# Minibinder mutations against a DUF4390 domain-containing protein

The target is a DUF4390 domain-containing protein from Candidatus Cloacimonadota.

Target sequence: MLEALSKQITTLVIAAGSLFSSHVTPIFDNCSYRLQDDVLVFSGRIVNCYTKDIEQIMQSGQQILLEFTYRIHEQGSEIPLHVNSETHSIKYDVVDRFFTIDKTEERENFIFLDFNEAKQHFILLENLNIQHIDFFEEGREYFFEVTASLHPVYLEEMEKNIELMKYWNNKPATYRSPAFSLHDLES

Starting minibinder, the first template: MSEEERKAELEVIKAELLSIVDAFFNSIIDFLDSERPKLKGEGAPANRRTYEKVVKINMIISVGIRALQ

Folding the sequences together gives this model.
């Protein structure tokens, strides 16, 4: 049974070697930043980021990784003063039918039975630590950027990658803060 | 071959492919339902890994097939 089914699946994979039918351009939404306990923190979520195909892959049991990269710049400089990243993962247990989400910035995992709740949590950043206030010097202006992108999915059984960013038109979601000074943060 | 003849051939192929996809999904649903008892009994670890692979491959292939539409 399983061997015959595997052969049928392999045949269809050969036929399917190609195109993604729908694309979205995700953006950050509900973004804010503030000083919390002497740390500049950022909150936001990604909207317009799920296609039917992404959702089906999410429910396949294949782990999906979302990487948030954040950079601090002095105003007028193309070279960041600081770069760091955090990762959200989601994986569906197809046998026991629950989602596990891990977030490196929170050092916790989260369990959801409901797919819609899992989807909303997976793309949510709450109080991401950007940098301690002591990093910023008086008399200078700064901005930070946060970008989000999906890692490719490696299918070991086929030795092939699926480039999930194609569903996002190869454009990471990006938030850029307004310019700010140390004084602005402390007000 | 005329433009209309080419379009007619493409529609036939599309219908056949969609029919194969529908039959395959229904077969997979029936298979998955029949295999679930084996995942929770004796010998479960190996059967569980096989089940997980089959589900993953099937759902990802279905994504590729839909992309052809």
């Amino acid at each position: 049974m399983l061997e015959a089914l595997s052969k049928q699946i392999t045949t269809l994979v050969i036929a399917a070697g190609s195109l993604f039918s729908s694309h979205v351009t995700p953006i950050f939404d509900n973004c804010s930043y503030r000083l919390q306990d002497d740390v500049l923190v950022f909150s936001g979520r990604i909207v317009n980021c799920y296609t039917k195909d992404i959702e089906q892959i999410m429910q396949s049991g294949q782990q999906i990784l979302l990487e948030f990269t954040y950079r601090i710049h002095e105003q007028g400089s193309e070279i960041p003063l600081h770069v760091n990243s955090e990762t959200h993962s989601i994986k569906y247990d197809v046998v026991d039918r629950f989602f596990t989400i891990d977030k490196t910035e929170e050092r916790e995992n989260f369990i959801f039975l409901d797919f819609n709740e899992a989807k909303q949590h997976f793309i949510l950043l709450e109080n991401l630590n950007i940098q301690h206030i002591d990093f910023f010097e008086e008399g200078r202006e700064y901005f930070f950027e946060v970008t989000a992108s999906l890692h490719p999915v490696y299918l070991e059984e086929m030795e092939k990658n699926i480039e999930l960013m194609k569903y996002w038109n190869n454009k990471p979601a990006t938030y850029r803060s307004p310019a700010f000074s140390l004084h602005d943060l402390e007000s | 071959m005329s433009e209309e003849e080419r379009k007619a051939e493409l529609e036939v192929i599309k219908a056949e492919l969609l029919s194969i996809v529908d039959a395959f999904f229904n077969s997979i649903i029936d298979f998955l339902d029949s295999e679930r008892p084996k995942l929770k009994g004796e010998g479960a670890p190996a059967n569980r890994r096989t089940y997980e692979k089959v589900v993953k491959i099937n759902m990802i292939i279905s994504v590729g097939i839909r992309a052809l539409q």

All structures and outcomes described here are computational predictions, and none has been tested experimentally.

## The two binder helices

Design 1 introduces N58S into the binder's second helix, and predicted binding is unchanged. Neither asparagine nor serine holds a lasting contact with the target, so this exchange of small polar residues has little to disturb. Binder L68 picks up a contact with target A16, to no evident benefit, and the template stays.

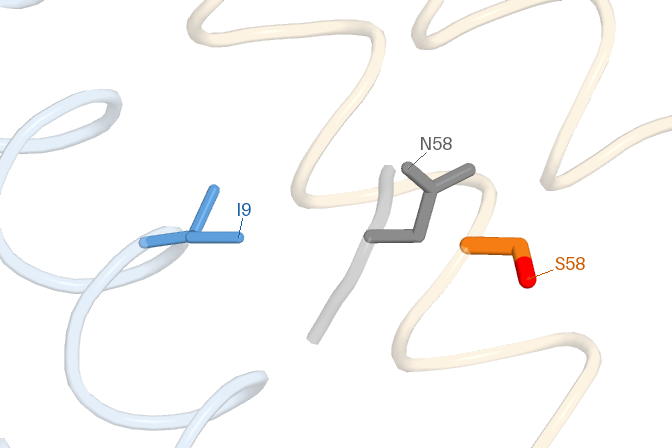
N58S is shown near target I9, with the old side chain in gray, the new one in orange and target residues in blue. The close-ups each come from a single predicted structure, whose polar contacts are dashed; some don't hold up in repeat predictions, and the text doesn't count them.

Design 2 carries E52L, also in helix 2, and is predicted to bind more weakly. The glutamate lies against target V94 and close to the like charge of target D93, so leucine might seem a better partner. Yet the variant cannot be placed on the target with confidence. This partly charged surface may favor a polar side chain, although the contacts do not establish why. The mutation is dropped.

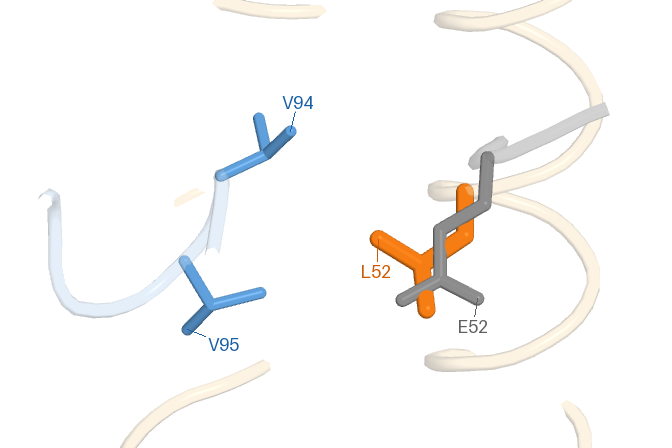
E52L is shown with target V94 and V95.

With K56T, design 3 is expected to be a weaker binder. In the template, this helix 2 lysine rests against target S60 and Q62, hydrogen bonds to Q62 and forms a salt bridge with target E157. The variant has no reliable binding pose, plausibly because threonine lacks both the reach and the charge for these interactions. K56 is retained.

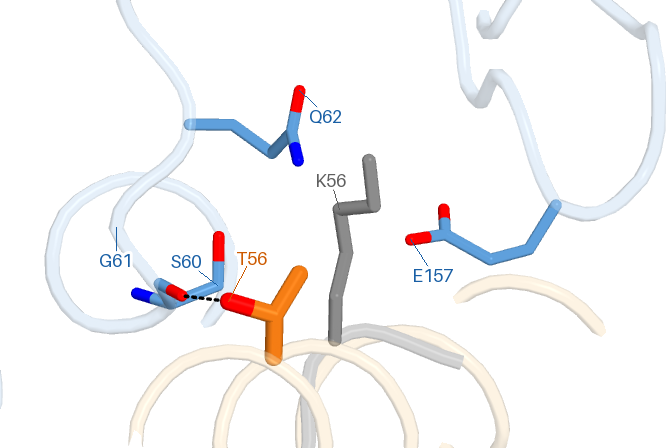
K56T is shown with target S60, G61, Q62 and E157.

Design 4 places I28T in helix 1 and leaves predicted binding about the same. The smaller, more polar threonine gives up the hydrophobic contact with target L5, and binder I61 loses target V13. These contacts appear dispensable, but the template is kept.

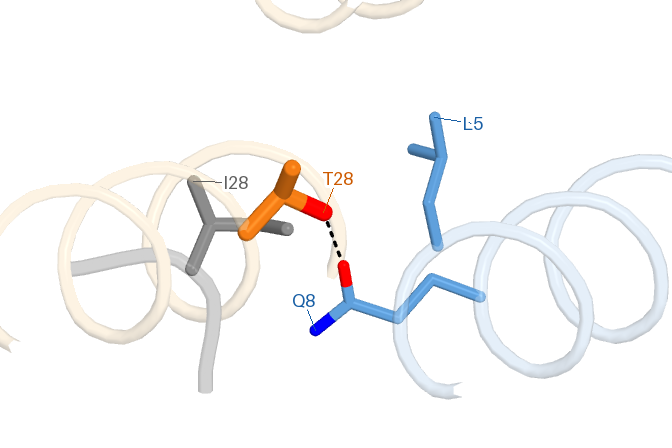
I28T is shown with target L5 and Q8.

Design 5 combines Y51R, I57H and R66T along helix 2, and predicted binding is reduced. In the template, Y51 lies against target V94 and V95, and binder I57 against target I9 and E157. Binder R66 makes a salt bridge with target D53 and a hydrogen bond to target Q56. The variant yields no trustworthy pose. Since each mutation alters a contacting residue, none can be singled out, and all are discarded.

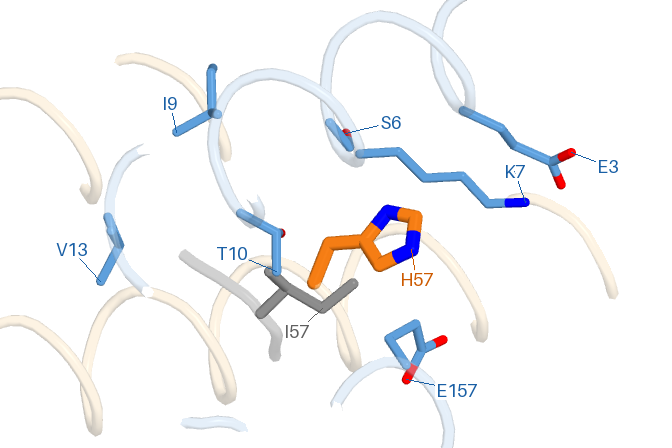
I57H is shown among target E3, S6, K7, I9, T10, V13 and E157.

Design 6 brings together E35Q in helix 1 with V54Y and N58Y in helix 2, and is predicted to bind more tightly. Binder E35 previously grazed target L2 and V54 rested against it, whereas none of the new side chains keeps a steady hold on the target. Contacts also disappear between binder F24 and target L12, binder T50 and target L2, and binder K56 and target S60. These losses do not explain the gain, which belongs to the mutations as a group. Design 6 becomes the template.

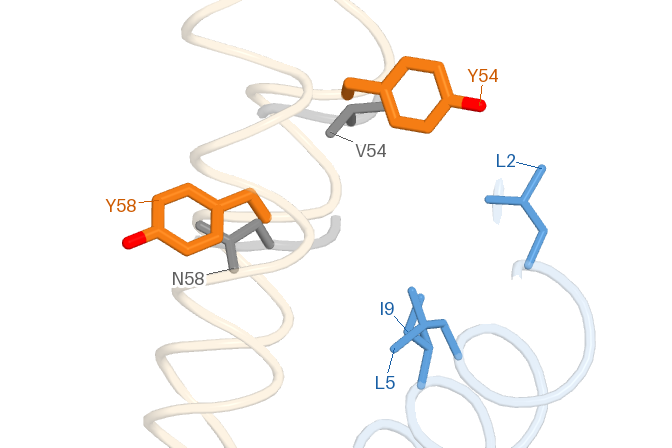
V54Y and N58Y are shown with target L2, L5 and I9.

## The target loop around V95 and the binder's flanks

Design 7 makes K40R in the loop between the binder helices, with no appreciable change in predicted binding. Arginine forms a salt bridge with target D96, where lysine had no stable partner. Elsewhere, binder I60 gains target I14 and binder A67 loses target F20. The new ion pair may add little because surface charges are already well solvated by water. The mutation is not adopted.

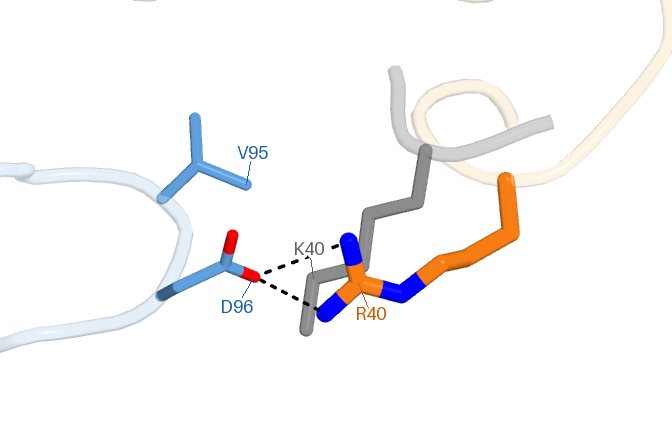
K40R is shown with target V95 and D96.

Design 8 carries Y51R alone and is expected to be a much weaker binder. The tyrosine covers target V94 and V95, and with arginine in its place the complex is no longer modelled with confidence. The broad, charged guanidinium group may fit poorly against these valines. This mutation could have contributed to the result of design 5, although the template differs. Y51 stays.

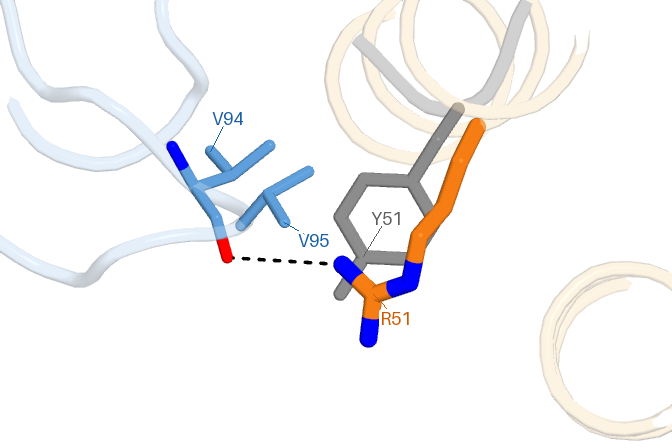
Y51R is shown with target V94 and V95.

In design 9, L17F in helix 1 leaves predicted binding unchanged. Phenylalanine meets target L12 just as leucine does, suggesting that either hydrophobic residue serves. New contacts of binder Y54 with target E3 and binder I65 with target V13 bring no clear advantage, and the template stands.

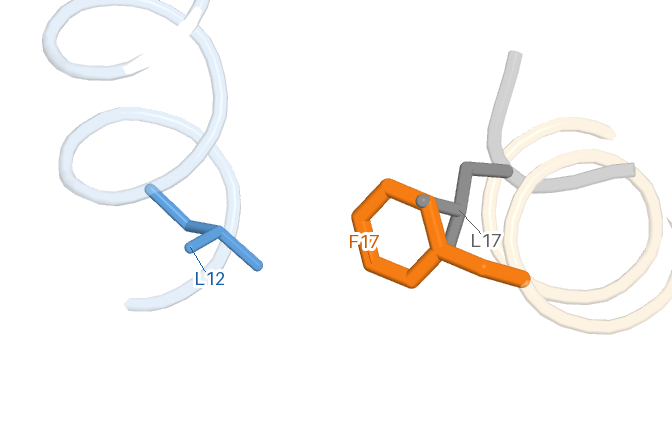
L17F is shown beside target L12.

Design 10 introduces N47H near the start of helix 2 and is predicted to bind much more tightly. Neither residue makes a persistent target contact, while binder F24 loses target I9 and binder A67 loses target F20. The contacts therefore do not account for this large gain. An indirect effect on the helix, which continues into the contacting R48 and Y51, is one possibility. Design 10 becomes the template.

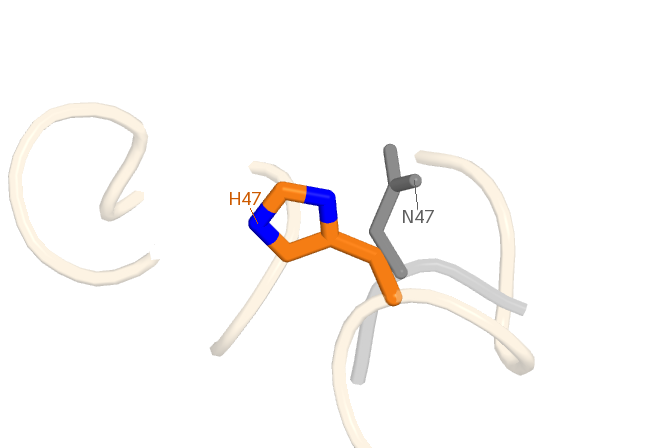
N47H is shown with the old binder superimposed on the new pose and no target residue near enough to draw.

Design 11 combines R36G and L39V in the binder loop with E52Q in helix 2, and predicted binding is essentially unchanged. Glycine gives up the hydrogen bond from R36 to the backbone of target V95, but also removes a positive charge near target R97. Valine at 39 no longer reaches V95. Glutamine at 52 touches target V94 and V95 without the like charge beside target D93, and binder K56 regains target S60. Gains and losses may cancel, and the template is unchanged.

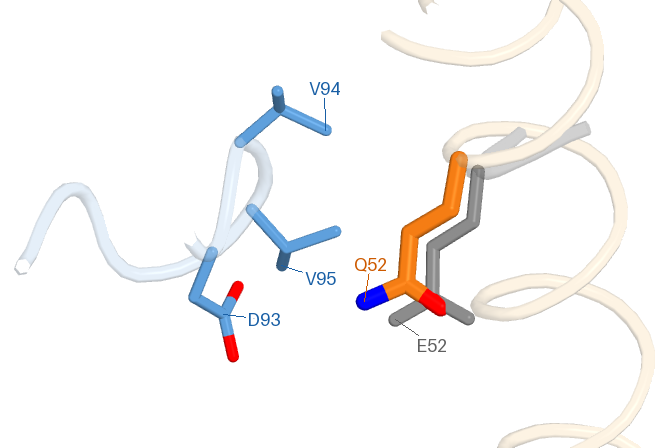
E52Q is shown with target D93, V94 and V95.

## Helix 2 and the adjoining binder loop

With Y51P, I57V and M59Q, design 12 is predicted to bind far more weakly. In the template, Y51 contacts target V94 and V95, and binder I57 contacts target E157 and M158. Binder M59 lies along target Q56, Q59 and S60, with a backbone hydrogen bond to Q56. No dependable pose emerges for the variant. Proline can disrupt a helix, and the other mutations reduce hydrophobic surface, but their effects cannot be separated. None is carried forward.

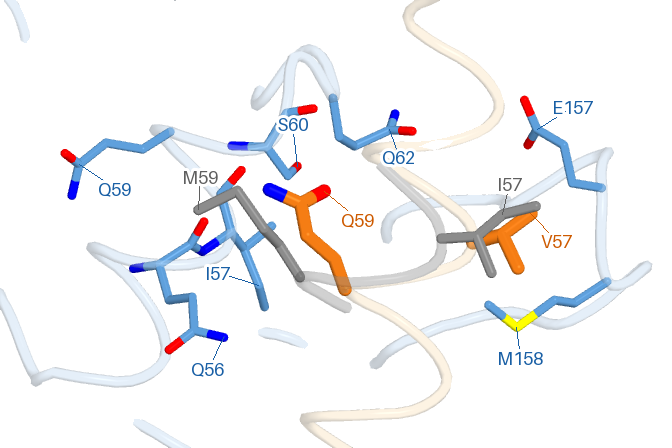
M59Q and I57V are shown on the earlier design's pose with target Q56, I57, Q59, S60, Q62, E157 and M158.

Design 13 makes the single mutation Y51K, and predicted binding is improved. Lysine keeps the contacts with target V94 and V95 and adds a hydrogen bond to the V94 backbone, despite lying near the positive target R97. The pose also shifts. Binder R36 moves away from R97 and forms a salt bridge with target D96, binder M59 reaches target I162, and binder K56 loses its hydrogen bond to target Q62.

Positive charge alone cannot explain the result, given Y51R. Lysine's slender chain and compact amino group may fit where arginine does not, although the two templates also differ by N47H. Design 13 becomes the template.

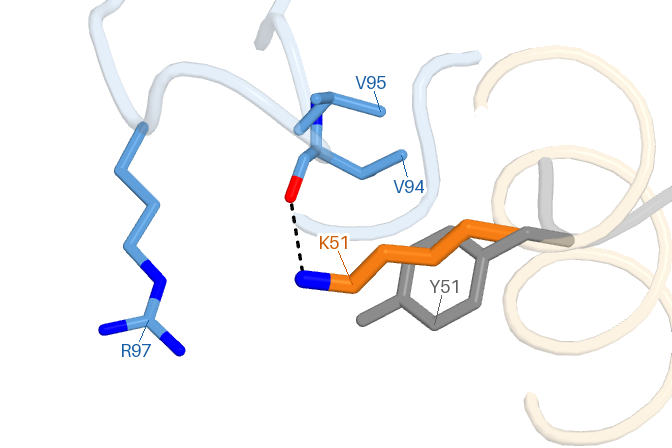
Y51K is shown with target V94, V95 and R97.

Design 14 places R36I in the binder loop and is expected to be a weaker binder. Arginine now lies against target V95 and pairs with target D96, whereas isoleucine only brushes V95. Binder K56 also loses target Q62, and binder M59 loses target I162. R36G was tolerated within design 11, before this salt bridge existed, so the arginine's value probably depends on the shifted pose. R36 is retained.

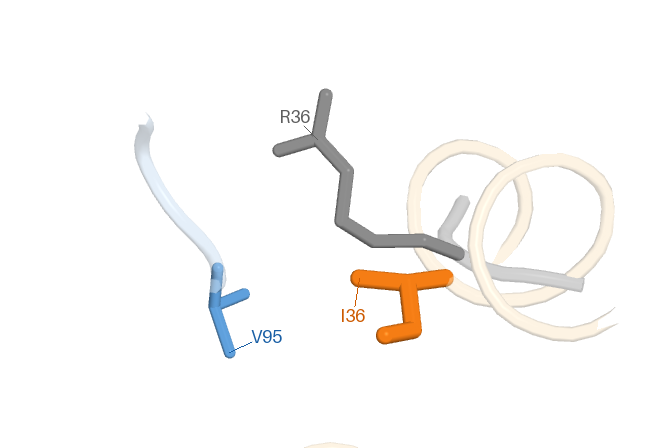
R36I is shown with target V95, with the old binder superimposed on the new pose.

For design 15, which carries Y58F in helix 2, predicted binding remains about the same. Both rings make only marginal contact with target Q56, so the tyrosine hydroxyl appears unnecessary. The template is kept.

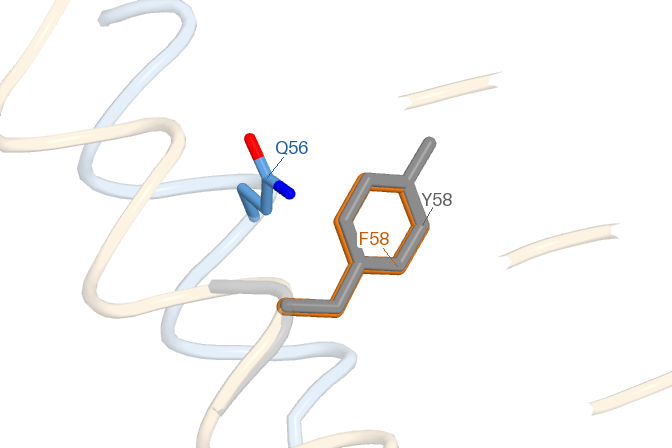
Y58F is shown near target Q56, with the old binder overlaid on the new pose.

Design 16 combines R48K, K51S and M59V in helix 2, and predicted binding is greatly reduced. Lysine at 48 keeps target V95 and the salt bridge to target D93, but loses the one to target D96. Serine at 51 loses the backbone hydrogen bond and scarcely reaches target V94 and V95. Valine at 59 still meets target Q56, I57 and S60, but not I162.

The binder also loses the K56 salt bridge to target E157, the V63 contact with target I57 and the packing of R66 against target D53. New contacts of binder H47 with target V95 and binder I60 with target M158 do not compensate. Shortening these side chains together probably loosens the interface, and the set is discarded.

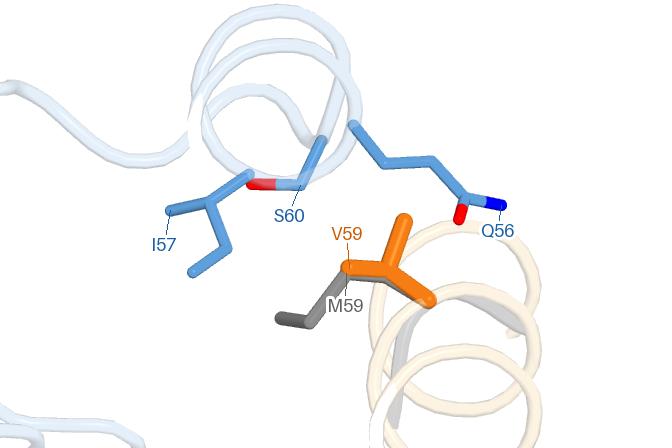
M59V is shown with target Q56, I57 and S60, with the old binder superimposed on the new pose.

Design 17 carries A8I and V12M in helix 1 and I60V in helix 2, and predicted binding is unchanged. Binder positions 8 and 12 have no lasting target contact before or after. At 60, valine meets target M158 where isoleucine met target L155, apparently exchanging one hydrophobic partner for another. The template stays.

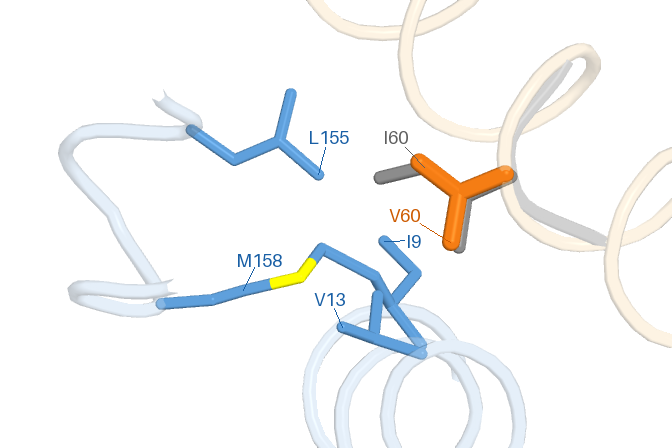
I60V is shown with target I9, V13, L155 and M158, with the old binder overlaid on the new pose.

## The final complex and the target's preferences

Design 13 is the best overall, carrying E35Q, N47H, Y51K, V54Y and N58Y. It is predicted to bind much more tightly than the starting minibinder, and its interface is modelled with confidence.

Final sequence: MSEEERKAELEVIKAELLSIVDAFFNSIIDFLDSQRPKLKGEGAPAHRRTKEKYVKIYMIISVGIRALQ

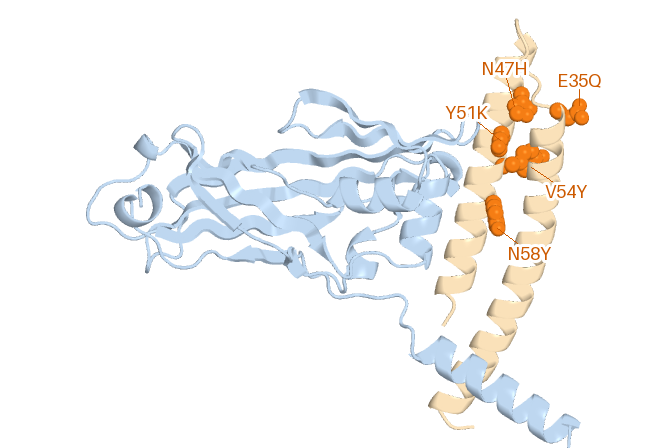
The final complex is shown with the target in pale blue, the binder in pale orange and side chains that differ from the start as orange spheres.

Around target D93 to R97, the predictions favor long side chains that can lie against V94 and V95 while reaching polar partners. Binder R48 pairs with target D93 and D96, binder R36 with D96, and binder K51 with the V94 backbone. A polar residue appears preferable at binder position 52. Binder D33 pairs with target R97, although it was never varied.

Further along helix 2, the predictions favor a hydrophobic center bordered by positive charges. Binder V55, M59 and V63 cover the target helix from D53 to S60, with M59 extending to target I162 and binder I60 meeting target L155. Binder K56 and R66 pair with target E157 and D53, while binder S62 and R66 hydrogen bond to target Q56. Of these positions, only 56 was mutated alone. Histidine at binder position 47 and the Q35, Y54 and Y58 combination are also favored, for reasons the contacts leave open.

The predictions argue against threonine at binder position 56, leucine at 52, isoleucine at 36 in the final pose, and shortening 48, 51 and 59 together. Position 51 calls for particular care, since arginine there is strongly disfavored in the templates tested despite its resemblance to lysine, and proline risks breaking the helix.